The target is a bacterial YolD-like family protein.

Target sequence: MSDAIKGVRAKIRWKPTSAMHHLQKRKSRGHLPPDATLEDYEKIILKVLSDKSAQVYRYWYNRVPYVTVIAVVQNKQWLVMFNYDGIMESCFVLERPQQYLAKPGFEWIGFLREVDNEL

Starting antibody Fv, with heavy (HC) and light (LC) chains each numbered sequentially: VH: QVQLVQSGAEVKKPGASVKVSCRASGYTFRRSFISWVRQAPGQGLEWMGWIRVSDGDTDYSQKLQGRVTMTTDTSTNTVYMELRTLQSDDTAVYYCARYPLVTTSSGSYIWKFVWGQGTTVTVSS VL: DVVMTQSPLSLPVTLGQPASISCRSSQSLLFPPPNSTPNWFQQGPGQSPRRLIYKASIRDSGVPDRFSGSGSGTDFTLKISRVEAEDVGVYYCMQRSQYPLTFGGGTKVEIK

Folding the sequences together gives this model.
Amino acid sequence: MSDAIKGVRAKIRWKPTSAMHHLQKRKSRGHLPPDATLEDYEKIILKVLSDKSAQVYRYWYNRVPYVTVIAVVQNKQWLVMFNYDGIMESCFVLERPQQYLAKPGFEWIGFLREVDNEL
Amino acid sequence: QVQLVQSGAEVKKPGASVKVSCRASGYTFRRSFISWVRQAPGQGLEWMGWIRVSDGDTDYSQKLQGRVTMTTDTSTNTVYMELRTLQSDDTAVYYCARYPLVTTSSGSYIWKFVWGQGTTVTVSS
Amino acid sequence: DVVMTQSPLSLPVTLGQPASISCRSSQSLLFPPPNSTPNWFQQGPGQSPRRLIYKASIRDSGVPDRFSGSGSGTDFTLKISRVEAEDVGVYYCMQRSQYPLTFGGGTKVEIK
């Protein structure tokens, strides 16, 4: 878990064509302004992954584990999700974080400062 | 099998400093963080701060910011907490604690709390 | 900071009777779930604290089943179904929802 977090923080890696698809989805949802660049989007990811108070979850989907990190950036609750190889899965605004994180498969681990050191 | 062993009791005068040691036994020391918590006589527990062993990164409580310094010595598996400009209300038992992350048999993560035995610091004139 | 308020501060109990300790947070601990949850610690005389309950309701290893935790949001309770002599000590709730970690003021359980 910690290695994947450190890996994404060092270099954000996307599946082919995934980065632009996610960027456009964030703009269409109003999570980012219409003129936001990929650089703007990736700055949010890095801010979440550098917030010592960010919340860390493990998320299981179809028996595949994902690392999920959640923090407030610019008064919005952002979620960053990537696999254990450090490849990005998603990054979006949680509008209903209590409802979303109550879904099956989420396991709260701890704060980023704790997880980043122990795992 | 992880144990935290603290240095012995100390008696100090107001204005002095105290440096309490916390020695970890076990091979995971570099992969942990150590919290310090104090307890004044007849009072509750007060979180003082935290140090990440791997890089020495610290967070201190706002109340103690400027008076407390936490350091590590990886060659002896020891964390130090120094409290400066002591006053009588700094009289307390000082605990170090860690909470390593472990995996249960079901594959879940849990944090286990491990506490040191405590170090009594008395500040009196 | 999240303020944790315990009540009562002192709880004299008759042996074999139930005890109930309340802990209230200054902010909702529902987010993020399922960590909307205090830890509960027990501290016997002259001893280091020992964790009893984590995630509001899960007993730590070796904790007797007479201890139970409940609550959500801002209101949390530790119950002892039948107080025994070894249960004497001070009980603390602690929130882990955000830093700094903060403790309740403690509840002293004693046999009357």

All structures and binding outcomes described here are computed predictions, not measurements.

## Design 1

HC Ser32Thr alters a residue that grazes target Asn117 and Glu118, and HC Gly107Lys one that forms a backbone hydrogen bond with target Arg58. With these replacements, the binder likely ranks below the running best, here the starting design. No reliable pose emerges, so the cause is unresolved.

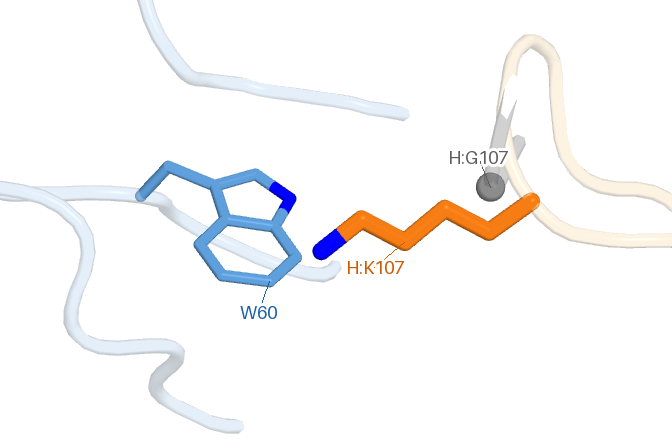
HC Gly107Lys near target Trp60, with the old residue gray, the new one orange and the target blue. Dashes in these pictures mark polar contacts in a single prediction; the text counts only contacts that most of the models share.

## Design 2

HC Arg30Lys changes a CDR-H1 residue with no persistent target contact. Probably, it leaves the binder binding the target about as tightly, and it is not kept. The lysine brushes target Asn117, while LC Pro32 and Ser36 take over from LC Asn35 against target Trp108. Conserving the charge at a peripheral site plausibly changes little.

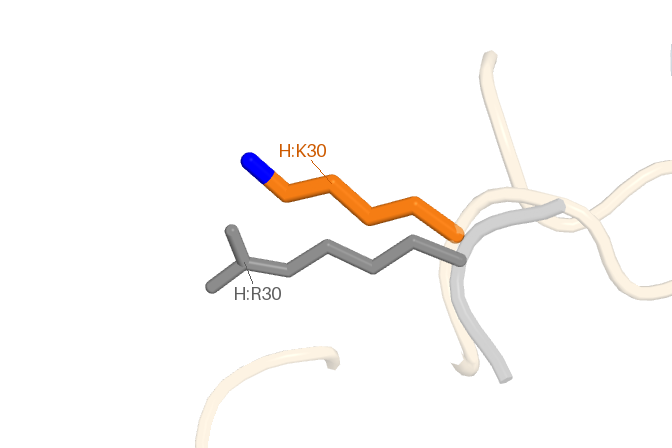
HC Arg30Lys, with no target residue near enough to draw.

## Design 3

HC Phe33Ile removes a ring lying against target Glu114 and Glu118. LC Arg96Pro removes packing with target Trp108 and a salt bridge to Glu114. Predicted binding after these replacements is reduced, and both are dropped. The complex cannot be modelled confidently. Losing the charge pair and constraining CDR-L3 with proline may contribute, but neither replacement is tested alone.

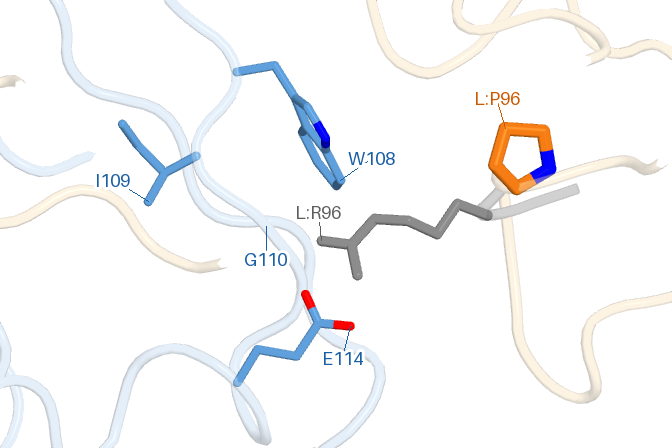
LC Arg96Pro with target Trp108, Ile109, Gly110 and Glu114.

## Design 4

HC Ser32His, at the fringe of target Asn117 and Glu118, accompanies LC Ser36Tyr and LC Leu101Phe, at sites without stable target contacts. With these replacements, the binder likely ranks below the running best, which stands. Its placement is uncertain, though the larger side chains might crowd the loops.

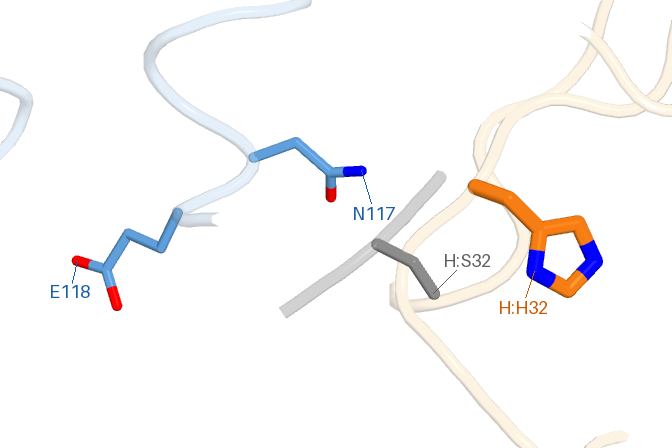
HC Ser32His beside target Asn117 and Glu118.

## Design 5

HC Asp57Gly, HC Arg98Leu and LC Leu30Lys come together. The original aspartate pairs with target Lys52, the arginine has no lasting target contact, and the leucine skims target Gln98. Probably, the set leaves the binder binding less tightly, and it is discarded. Without a dependable pose, the missing salt bridge is only one candidate explanation.

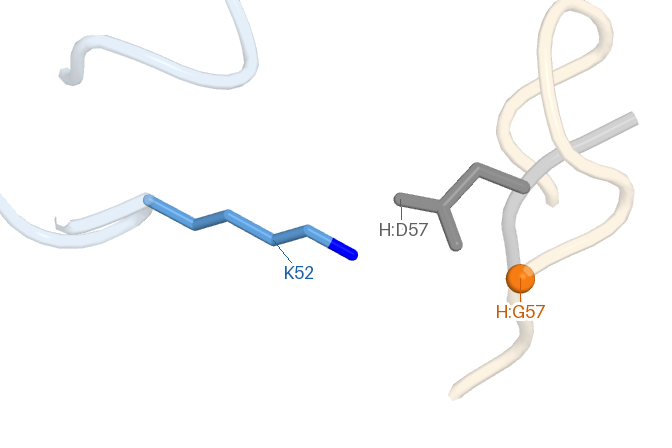
HC Asp57Gly beside target Lys52.

## Design 6

HC Ser54Thr changes a hydrogen-bond partner of target Asn117, and HC Ser108Asn a residue lightly touching target Arg58 and Glu107. Modelled binding after these replacements is reduced, and neither is retained. Both are chemically mild, and the structure is too uncertain to explain the decline.

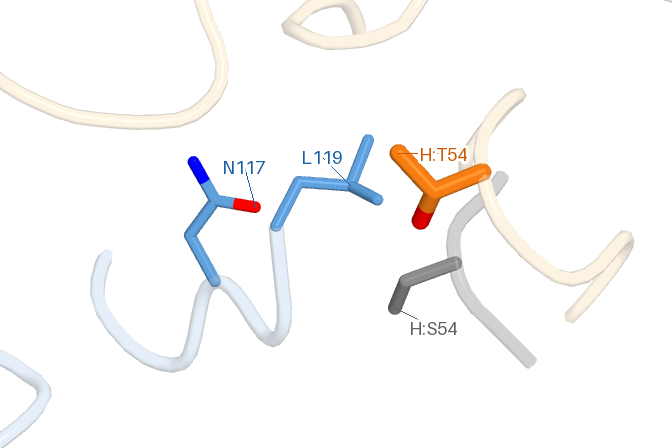
HC Ser54Thr with target Asn117 and Leu119.

## Design 7

HC Arg52Lys alters a contact with target Asn117, and HC Leu101Ser one with target Ile109, Glu118 and Leu119. LC Tyr99Lys replaces a residue that rests on target Phe111 and Arg113 and hydrogen-bonds to Glu114. With these replacements, the binder likely ranks below the running best, which is unchanged. No trustworthy pose results. Stripping away hydrophobic and aromatic surface is a plausible cause, although the effects cannot be separated.

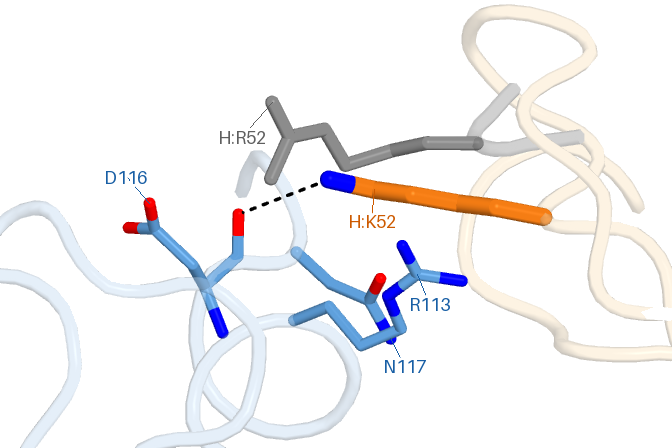
HC Arg52Lys with target Arg113, Asp116 and Asn117.

## Design 8

HC Ser108Arg lengthens a CDR-H3 residue in marginal contact with target Arg58 and Glu107. Probably, it leaves the binder binding more tightly, and this design becomes the running best. The arginine still only grazes the same residues. LC Pro33 gains packing with target Tyr57, and HC Ser54 loses its hydrogen bond to target Asn117. Attraction to target Glu107 might help, but no salt bridge appears, and the local contacts do not explain the gain.

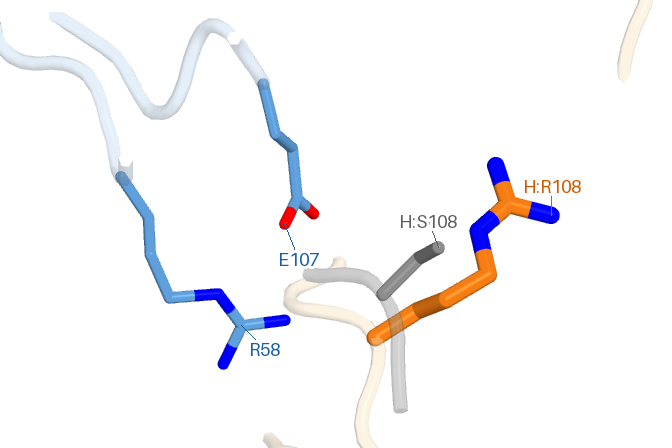
HC Ser108Arg beside target Arg58 and Glu107.

## Design 9

HC Phe33Leu replaces a ring now lying against target Arg113, Glu114 and Asn117. HC Pro100Lys and HC Thr103Leu alter sites without consistent target contacts. Predicted binding after these replacements is improved, and all three are carried forward. HC Leu33 packs against target Glu114, HC Leu103 brushes target Arg58, and HC Lys100 finds no steady partner. HC Tyr109 loses a backbone hydrogen bond to target Glu107, and LC Pro33 and Thr37 lose packing with target Tyr57 and Trp108, respectively. These contacts offer no clear reason for the improvement.

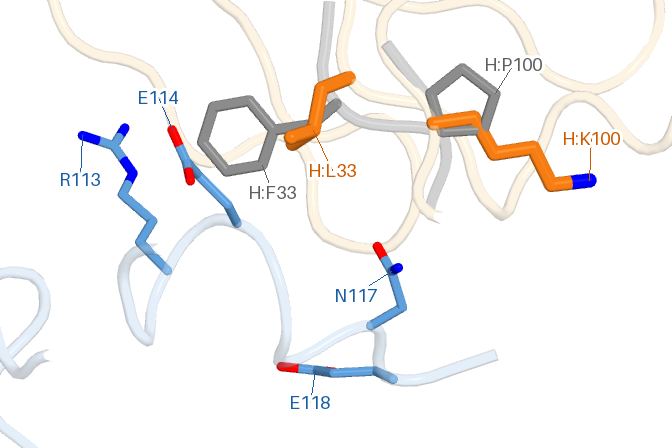
HC Phe33Leu and Pro100Lys with target Arg113, Glu114, Asn117 and Glu118.

## Design 10

HC Asp55Tyr changes a residue with no stable target contact, and HC Leu103Trp one that skims target Arg58. With these replacements, the binder likely ranks far below the running best, and both are dropped. The tyrosine grazes target Asn117, the tryptophan lies against target Arg58, and LC Thr37 regains target Trp108. The added contacts do not explain the loss, which may reflect bulk or the removed charge.

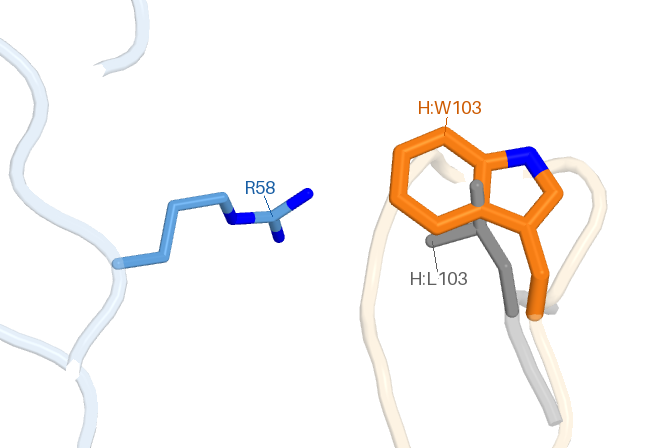
HC Leu103Trp beside target Arg58.

## Design 11

HC Leu101Phe enlarges a residue nestled against target Ile109 and Val115. HC Gly107Pro alters the backbone hydrogen-bond partner of target Arg58, and LC Asn35His a contact with target Trp108. Probably, the set leaves the binder binding much less tightly, and it is not kept. The binder cannot be placed reliably. A crowded ring or a proline-distorted CDR-H3 could be responsible.

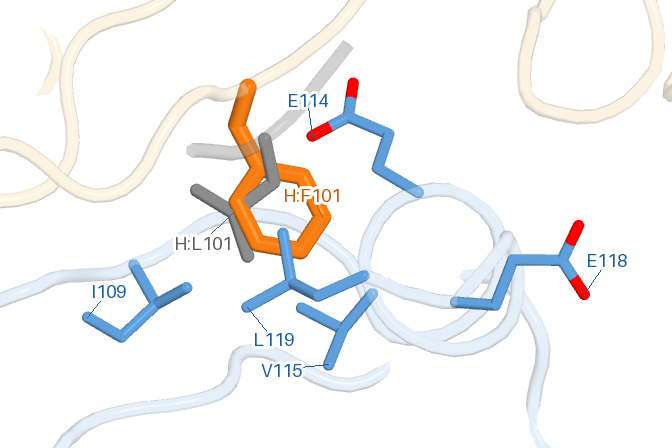
HC Leu101Phe with target Ile109, Glu114, Val115, Glu118 and Leu119.

## Design 12

HC Arg52Lys, HC Leu103Glu and LC Asn35Pro are combined. Beforehand, the arginine hydrogen-bonds to the backbone of target Arg113, the leucine brushes target Arg58, and the asparagine rests on target Trp108. Computed binding after these replacements is reduced, so the running best stands. HC Lys52 meets target Asn117, and HC Glu103 forms a salt bridge with target Arg58. LC Pro35 has no steady contact, and HC Tyr109 loses a hydrogen bond to target Tyr84. The lost interactions may outweigh the new charge pair.

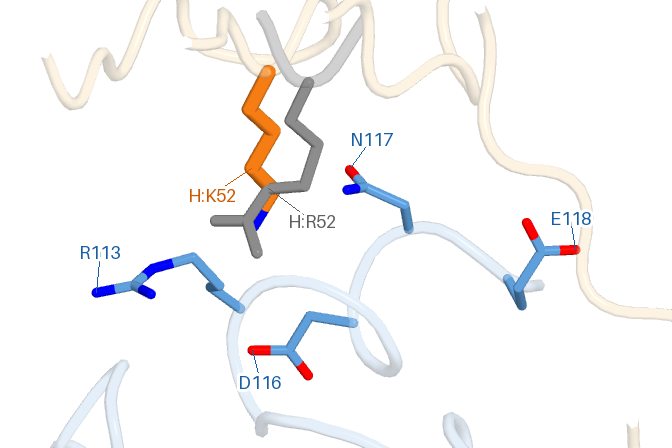
HC Arg52Lys with target Arg113, Asp116, Asn117 and Glu118.

## Design 13

HC Tyr99Phe changes a residue just reaching target Glu114, HC Phe113Trp one without lasting target contact, and LC Phe31Ile one lying against target Gln98. With these replacements, the binder likely ranks above the running best, and it takes that place. HC Phe99 packs against target Glu114 and LC Ile31 against target Trp108, while HC Trp113 remains unengaged. LC Pro32 gains a backbone hydrogen bond with target Tyr57, and HC Arg52 loses its bond to target Arg113. A closer fit of CDR-L1 to these aromatic residues may contribute, although no replacement is isolated.

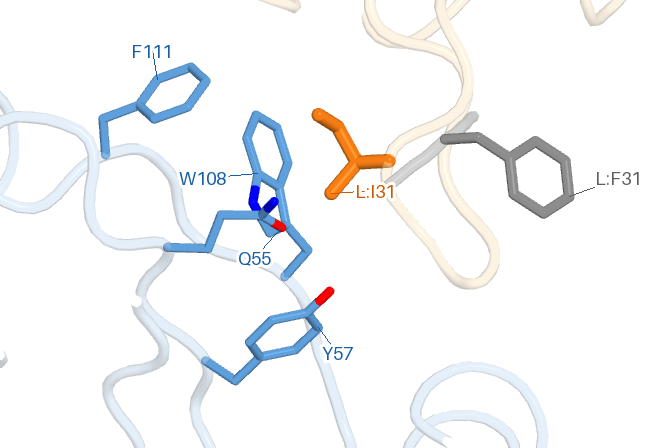
LC Phe31Ile with target Gln55, Tyr57, Trp108 and Phe111, the old binder superimposed on the new pose.

## Design 14

LC Ile31Phe restores the ring at a site touching target Trp108, and LC Pro38Leu changes a residue with no persistent target contact. Probably, the pair leaves the binder binding about as tightly, and it is not adopted. LC Phe31 contacts target Gln55 and Trp108, LC Leu38 finds no steady partner, and HC Leu101 loses packing with target Glu118. Either hydrophobic residue may serve at LC position 31, unless the replacements offset each other.

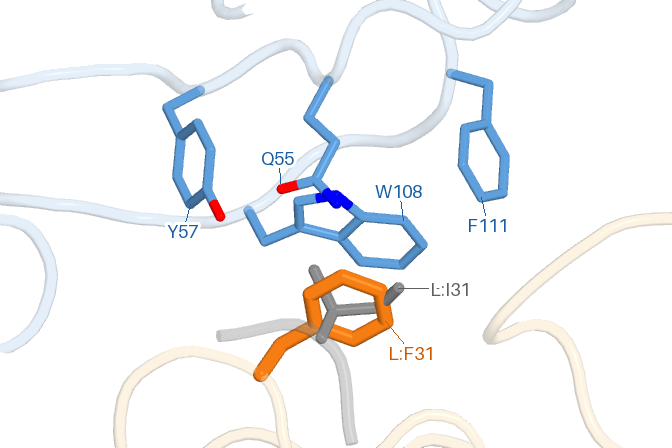
LC Ile31Phe with target Gln55, Tyr57, Trp108 and Phe111.

## Design 15

LC Asn35His replaces a residue now only grazing target Trp108, alongside LC Pro38Leu at its unengaged site. Predicted binding after these replacements is improved, and both enter the running best. LC His35 packs against target Trp108, while LC Leu38 still lacks a stable contact. Ring-to-ring packing is a plausible reason, but leucine may also reshape the loop. The same histidine occurs in design 11, so it does not ensure a gain.

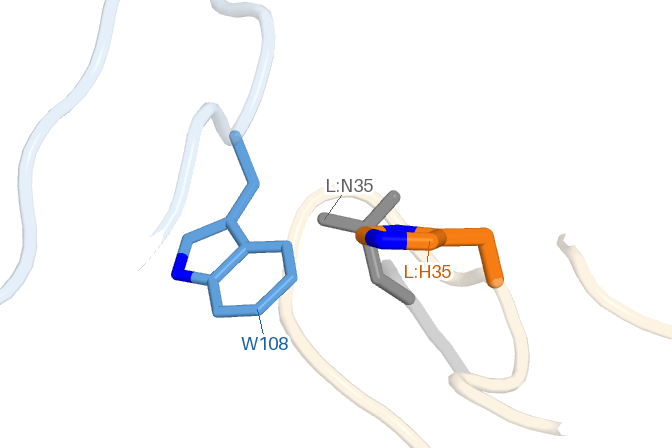
LC Asn35His beside target Trp108.

## Design 16

HC Arg31Ala shortens a residue resting on target Leu119, and HC Phe99Arg changes one now skimming target Glu114. LC Tyr99Arg replaces a residue that lies against target Phe111 and Glu114 and hydrogen-bonds to the latter. With these replacements, the binder likely ranks far below the running best, and none is kept. HC Ala31 retains target Leu119, HC Arg99 forms a salt bridge with target Glu114, and HC Thr58 gains a backbone hydrogen bond with target Arg113. LC Arg99 keeps target Phe111 but sits near the positive Arg113, and LC His35 loses target Trp108. Repulsion and the missing tyrosine hydrogen bond may outweigh the gains.

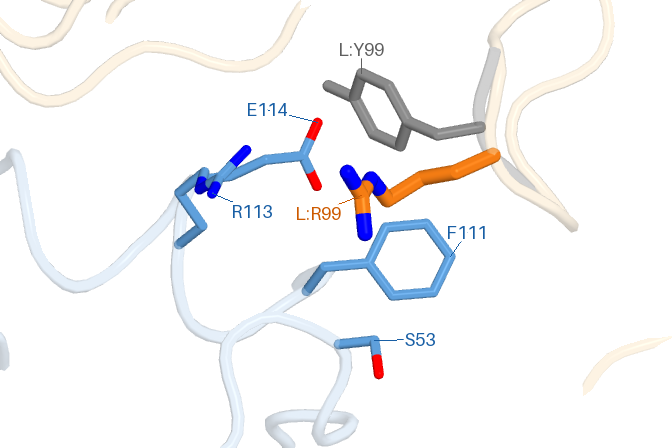
LC Tyr99Arg with target Ser53, Phe111, Arg113 and Glu114.

## Sequence and interface

The overall best is design 15, predicted to bind far better than the start, with a confidently modelled interface. It carries HC Phe33Leu, Tyr99Phe, Pro100Lys, Thr103Leu, Ser108Arg and Phe113Trp, plus LC Phe31Ile, Asn35His and Pro38Leu.

Its sequence: VH: QVQLVQSGAEVKKPGASVKVSCRASGYTFRRSLISWVRQAPGQGLEWMGWIRVSDGDTDYSQKLQGRVTMTTDTSTNTVYMELRTLQSDDTAVYYCARFKLVLTSSGRYIWKWVWGQGTTVTVSS VL: DVVMTQSPLSLPVTLGQPASISCRSSQSLLIPPPHSTLNWFQQGPGQSPRRLIYKASIRDSGVPDRFSGSGSGTDFTLKISRVEAEDVGVYYCMQRSQYPLTFGGGTKVEIK

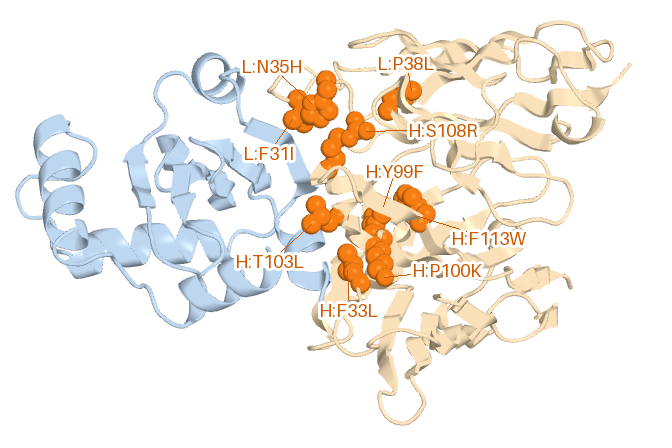
The final complex, with the target pale blue, the binder pale orange and side chains differing from the start as orange spheres.

The predictions favor hydrophobic and aromatic packing on the target's strands. LC Ile31, His35, Thr37 and Arg96 surround target Trp108, LC Pro32 and Pro33 meet target Tyr57, and LC Tyr99 covers target Phe111. HC Leu101, Tyr109 and Trp111 gather on target Ile109, whose backbone hydrogen-bonds to HC Trp111 and LC Arg96.

Around this core, they favor complementary polar groups: HC Asp57 and Asp59 for target Lys52 and Arg113, HC Arg52 for target Asp116, and LC Arg96 and Tyr99 for target Glu114. Arginine at HC position 108 is the only gain traced to a single replacement.

The predictions disfavor designs that replace HC Gly107, make HC Leu101 polar or bulkier, put proline at LC position 35 or 96, or place a positive charge at LC position 99. These cautions are inferred from combined replacements. An added salt bridge or aromatic contact does not by itself assure better predicted binding.